The target is the bacterial nitrogen fixation protein NifX: MKIAFTTSDRIHINAHFGWAREIDVYEISDQGYEFIETLKFEGDLKQDGNEDKVTPKLEALYDCTIVYVSAIGGTAAAKLIKKGVTPVKAKSEQDKIVDVLDKLVQTLKGSPPPWLRKALQQKPSSFEDDLEEETVV

The starting design is an 88-residue minibinder: SDDFDFLLFYLYTALQFSLDEIKKKGKNEDEMKKVIREKAEKYYKIINDDDFDDEEFEEMVKELIELIIDNPEEAEEEFKDYLFFINQ

The site on NifX combines a helical stretch from G74 to K82, strand residues including V69 and T86 to K89, and a patch around W115 and K118. The binder meets it with helices 1, 2 and 4 and its tail. All structures and binding effects here are computed, so experiments might tell a different story.

What happens with F9→I, Y10→S and S18→K in binder helix 1, plus D49→E in a loop?

Result: The design is predicted to bind far worse. S10 still meets target I81 and E49 keeps the salt bridge to target K82, but binder positions 6 and 9 lose target W115. The starting sequence remains the working design.

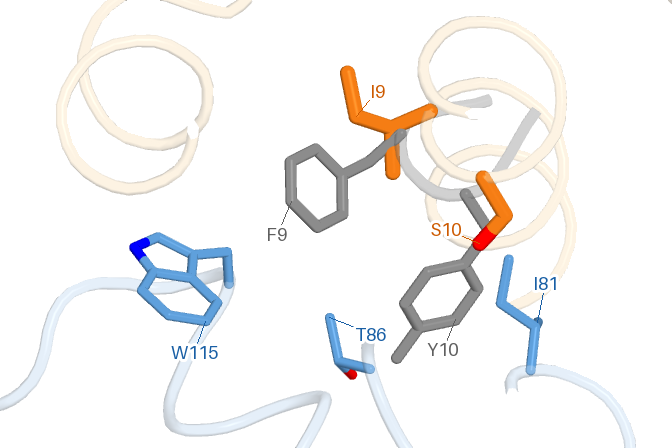
Y10→S and F9→I are shown near target I81 and W115, with old side chains gray, new ones orange and target residues blue. Only one of the repeated predictions is pictured each time, with dashes for its possible hydrogen bonds; the text counts only contacts that most of the models share.

How do F6→Y and F17→L in helix 1 fare with the loop substitutions D49→N and N87→E?

Result: They are expected to reduce affinity. Binder F17 spans target V69, I72, A77 and P87 to K89, whereas leucine reaches only I72 and K89, probably underfilling this largely nonpolar patch. The salt bridge to target K82 also becomes a hydrogen bond.

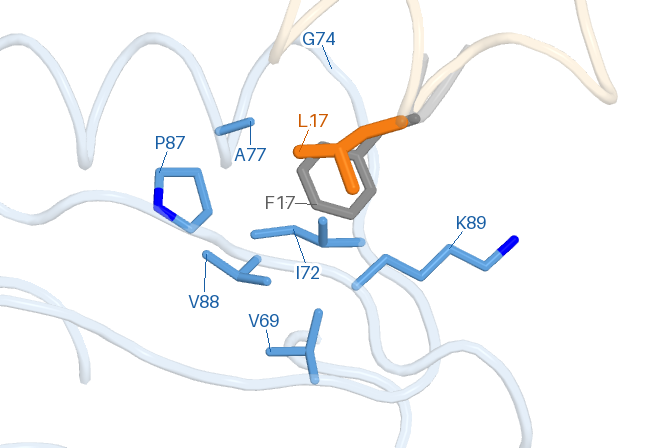
F17→L is shown among target V69, I72, V88 and K89.

What about A14→Y in helix 1 with Y43→E in helix 2?

Result: The pair is predicted to be severely damaging, and the binder cannot be placed reliably. A14 and Y43 both lie by target G74 and A78, where tyrosine at 14 may crowd the helix and glutamate may cover it poorly.

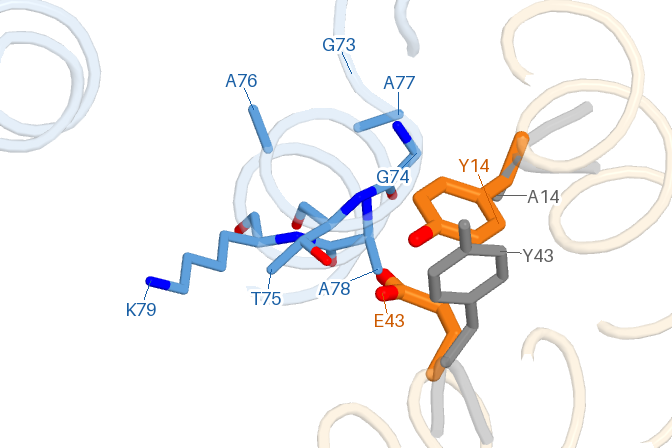
Y43→E and A14→Y are laid onto the earlier pose beside target G74, T75 and A78.

What follows from F9→I and T13→W in helix 1, with D49→W and N87→Y in loops?

Result: Predicted binding is much worse. W13 reaches target T86, P87 and W115, and Y87 keeps a backbone hydrogen bond to target K91. Losing the salt bridges to target K82 and K118 may outweigh any gain.

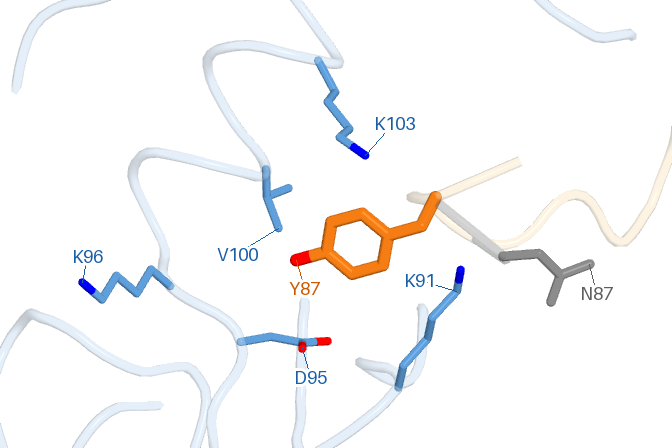
N87→Y is shown near target K91 and K103.

How does the complex respond to Y10→Q in helix 1 and A75→G in helix 4?

Result: These substitutions are expected to enhance affinity, and both enter the working design. Glutamine rests against target I81 as tyrosine does, and binder T13 now joins it there. Binder position 75 makes no lasting contact either way, so the contacts leave the gain largely unexplained.

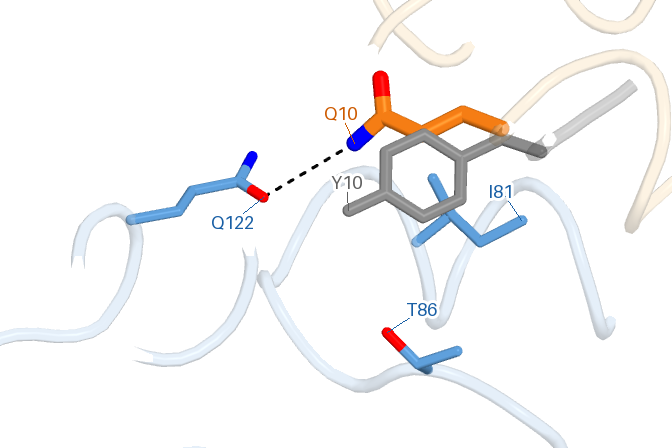
Y10→Q is shown with target I81, T86 and Q122.

What of D3→E and F6→L in helix 1, Y43→H in helix 2 and Q88→M in the tail?

Result: This design is predicted to bind worse. Although M88 engages target K103 and L104, E3 loses the salt bridge to target K118 and H43 no longer covers target T75.

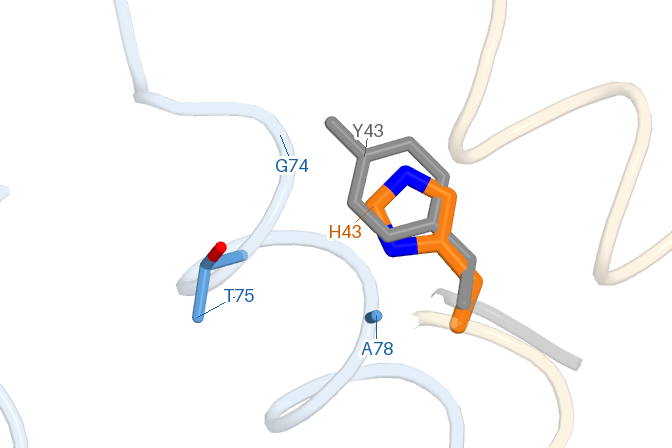
Y43→H is shown against target G74, T75 and A78.

Where do the helix substitutions D2→E, Y43→F and F79→Y lead, together with I86→N in the tail?

Result: They are predicted to destabilize the complex. Phenylalanine, like histidine, keeps target G74 and A78 but loses T75, suggesting that tyrosine's hydroxyl provides useful reach. The other substituted positions have little direct contact, though they may still contribute.

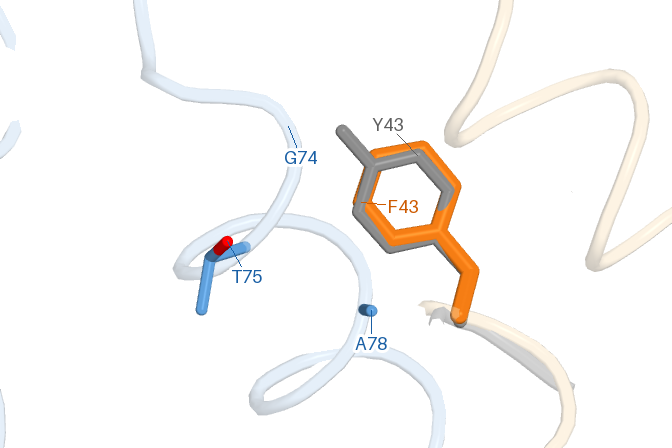
Y43→F is shown beside target G74, T75 and A78.

What happens with A14→W in helix 1 and Y82→F in helix 4?

Result: Affinity is expected to fall sharply, with no dependable binding arrangement. Tryptophan probably cannot fit where alanine faces the target helix. Phenylalanine also lacks the hydroxyl with which binder Y82 can bond to the backbone of target P87.

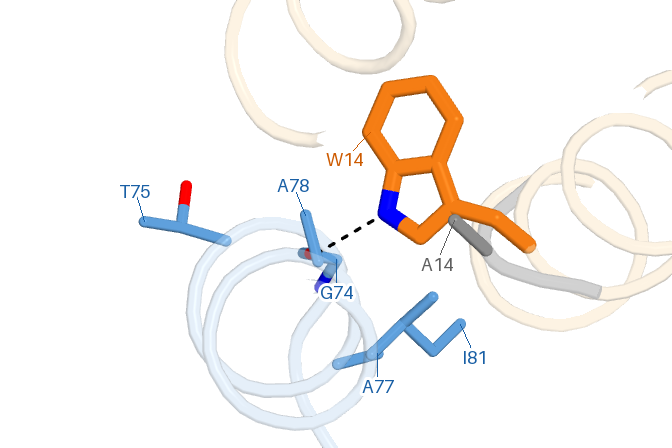
A14→W is shown by target G74, A77, A78 and I81.

How about D3→E and Q10→Y in helix 1, I47→V in helix 2 and Q88→F in the tail?

Result: The combination is predicted to be highly damaging. E3 again loses target K118, and the shorter V47 only grazes target I81. New hydrogen bonds, from Y10 to target Q122 and from the F88 backbone to target K103, apparently do not compensate.

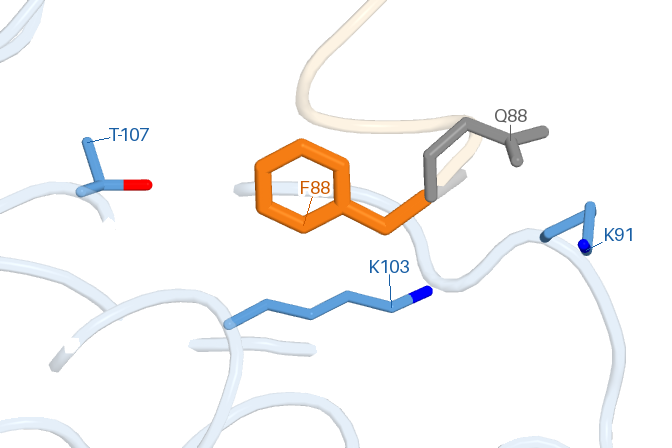
Q88→F is shown near target K91, K103 and T107.

What comes of F6→E in helix 1, K39→L in helix 2, L83→M in helix 4 and F85→G in the tail?

Result: The set is predicted to be advantageous and is carried forward. E6 replaces an aromatic contact with a salt bridge to the positively charged target K118. M83 settles against target W115 and bonds to it through the backbone. These gains may offset the loss of F85's contacts with target L104, T107 and W115, while L39 stays out of the interface.

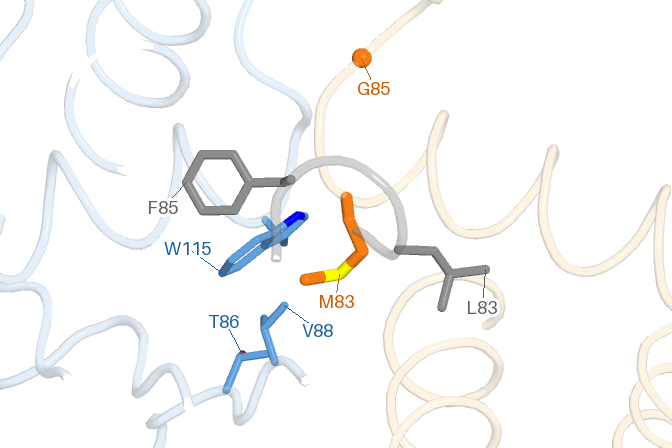
F85→G and L83→M are shown near target V88 and W115, with the old binder laid onto the new pose.

What do Q10→Y and T13→V in helix 1 do alongside Y43→N and I47→E in helix 2?

Result: The design is predicted to bind far worse, and its placement is uncertain. The replaced residues cover a surface around target A78 and I81, where burying a charge at binder position 47 is plausibly costly.

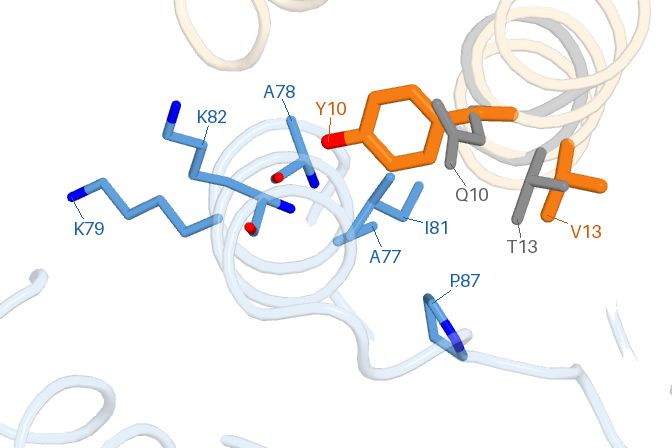
T13→V and Q10→Y are laid onto the earlier pose near target A78, I81 and P87.

And D3→F, E6→K and F17→W in helix 1, with G85→I in the tail?

Result: These are expected to reduce affinity greatly. W17 keeps the phenylalanine's contacts and adds target A71, but K6 loses the salt bridge to target K118 and may be repelled by it. Binder M83 also loses its hydrogen bond to target W115.

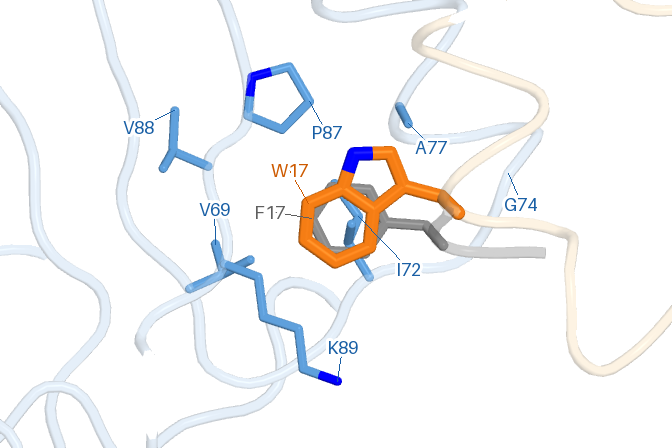
F17→W is shown among target V69, I72, P87 and K89.

What is the effect of T13→I and S18→A in helix 1, E38→F in helix 2 and D49→P in the loop?

Result: This design is predicted to bind better and becomes the working design. I13 keeps threonine's contacts with target I81 and P87, and its nonpolar side chain probably suits them better. Binder D20 gains a salt bridge to target K89 as position 49 gives up its own to target K82. A18 only brushes the target, and F38 makes no lasting contact.

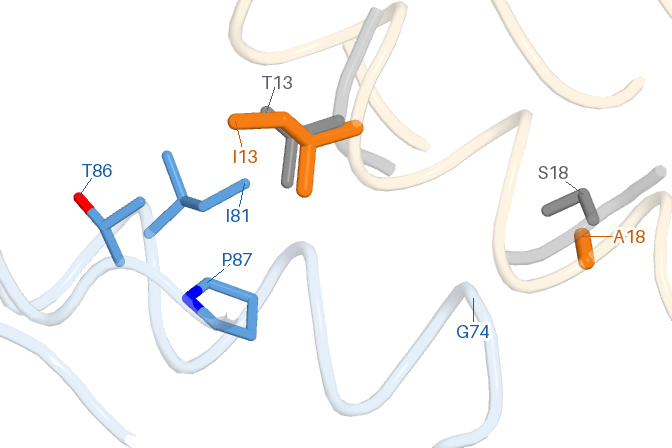
T13→I and S18→A are shown with target G74, I81 and P87.

How do E21→Q in helix 1 and V61→S in helix 3 fare?

Result: They are predicted to destabilize the complex severely, leaving no trustworthy placement. Neither original residue holds a target contact, so the interface offers no explanation. Serine might weaken the binder's own fold.

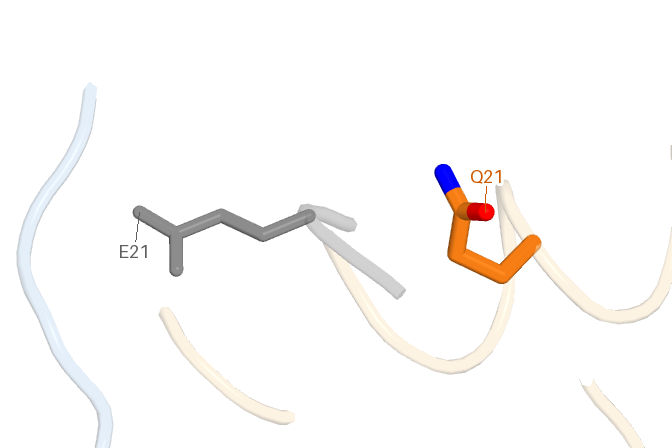
E21→Q is laid onto the earlier pose, with no target residue close enough to draw.

What about I46→V in helix 2 with M83→R in helix 4?

Result: Predicted binding is worse. V46 still meets target A78 and K79, but R83 lets go of target W115. The binder shifts, and its D20 loses the salt bridge to target K89.

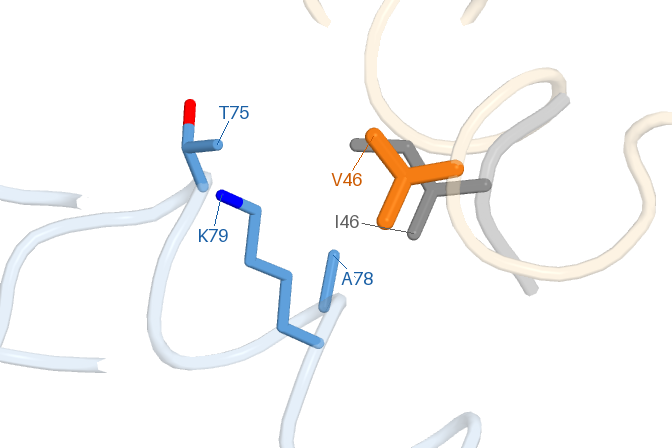
I46→V is shown beside target T75, A78 and K79.

What follows from K42→E in helix 2 and M83→L in helix 4?

Result: The pair is expected to reduce affinity. Leucine preserves methionine's interactions with target W115, so the likelier cause is the lost hydrogen bond from binder K42 to target T75.

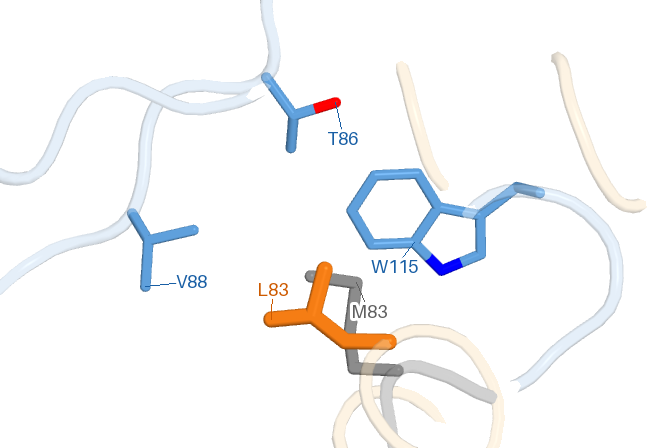
M83→L is shown with target T86, V88 and W115.

How does the complex respond to E6→D and Q10→A in helix 1, P49→E in the loop and Y82→P in helix 4?

Result: The substitutions are predicted to be very damaging. E49 restores the salt bridge to target K82, but the binder shifts and those to target K118 and K89 disappear. Aspartate may be too short at position 6, and proline may distort helix 4, although it still touches target W115.

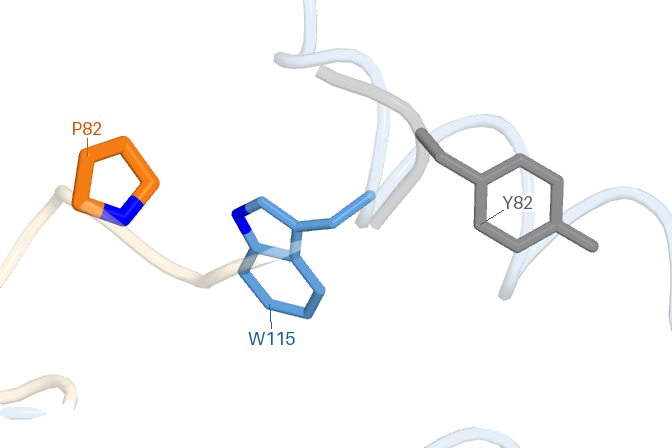
Y82→P is shown by target W115, with the old binder laid onto the new pose.

What happens with I46→D in helix 2 and Y82→I in helix 4?

Result: The design is predicted to bind much worse, with no reliable position on the target. Aspartate puts a charge where isoleucine covers target A78 and K79, and binder I82 offers no ring to target W115. Either could be responsible.

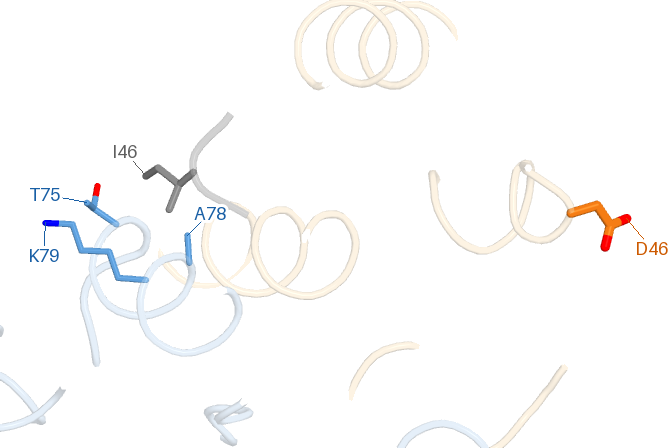
I46→D is laid onto the earlier pose near target T75, A78 and K79.

The best design overall carries F6→E, Y10→Q, T13→I, S18→A, E38→F, K39→L, D49→P, A75→G, L83→M and F85→G. It has a confidently modelled interface and is predicted to bind far better than the start: SDDFDELLFQLYIALQFALDEIKKKGKNEDEMKKVIRFLAEKYYKIINPDDFDDEEFEEMVKELIELIIDNPEEGEEEFKDYMFGINQ

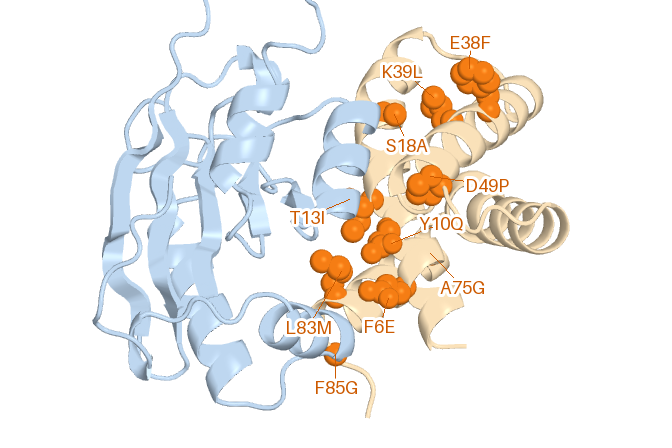
The final complex is shown with the target pale blue, the binder pale orange and side chains that differ from the start as orange spheres.

What, then, does NifX want from a binder? Because the substitutions come in groups, each preference is an inference. On binder helix 1, the predictions favor Q10 and a nonpolar I13 against target I81, a small A14 against target A78, and F17 across the patch by target V69 and I72. The acidic E6 and D20 flank them, pairing with target K118 and K89.

On helix 2 they favor K42 and Y43 at target T75, with nonpolar I46 and I47 around target A78. On helix 4 they favor an aromatic Y82 and a nonpolar M83 against target W115. They disfavor bulky rings at binder position 14, acidic residues at 42, 43, 46 or 47, positive charge at 6 or 83, and changes that may unsettle the binder's helices.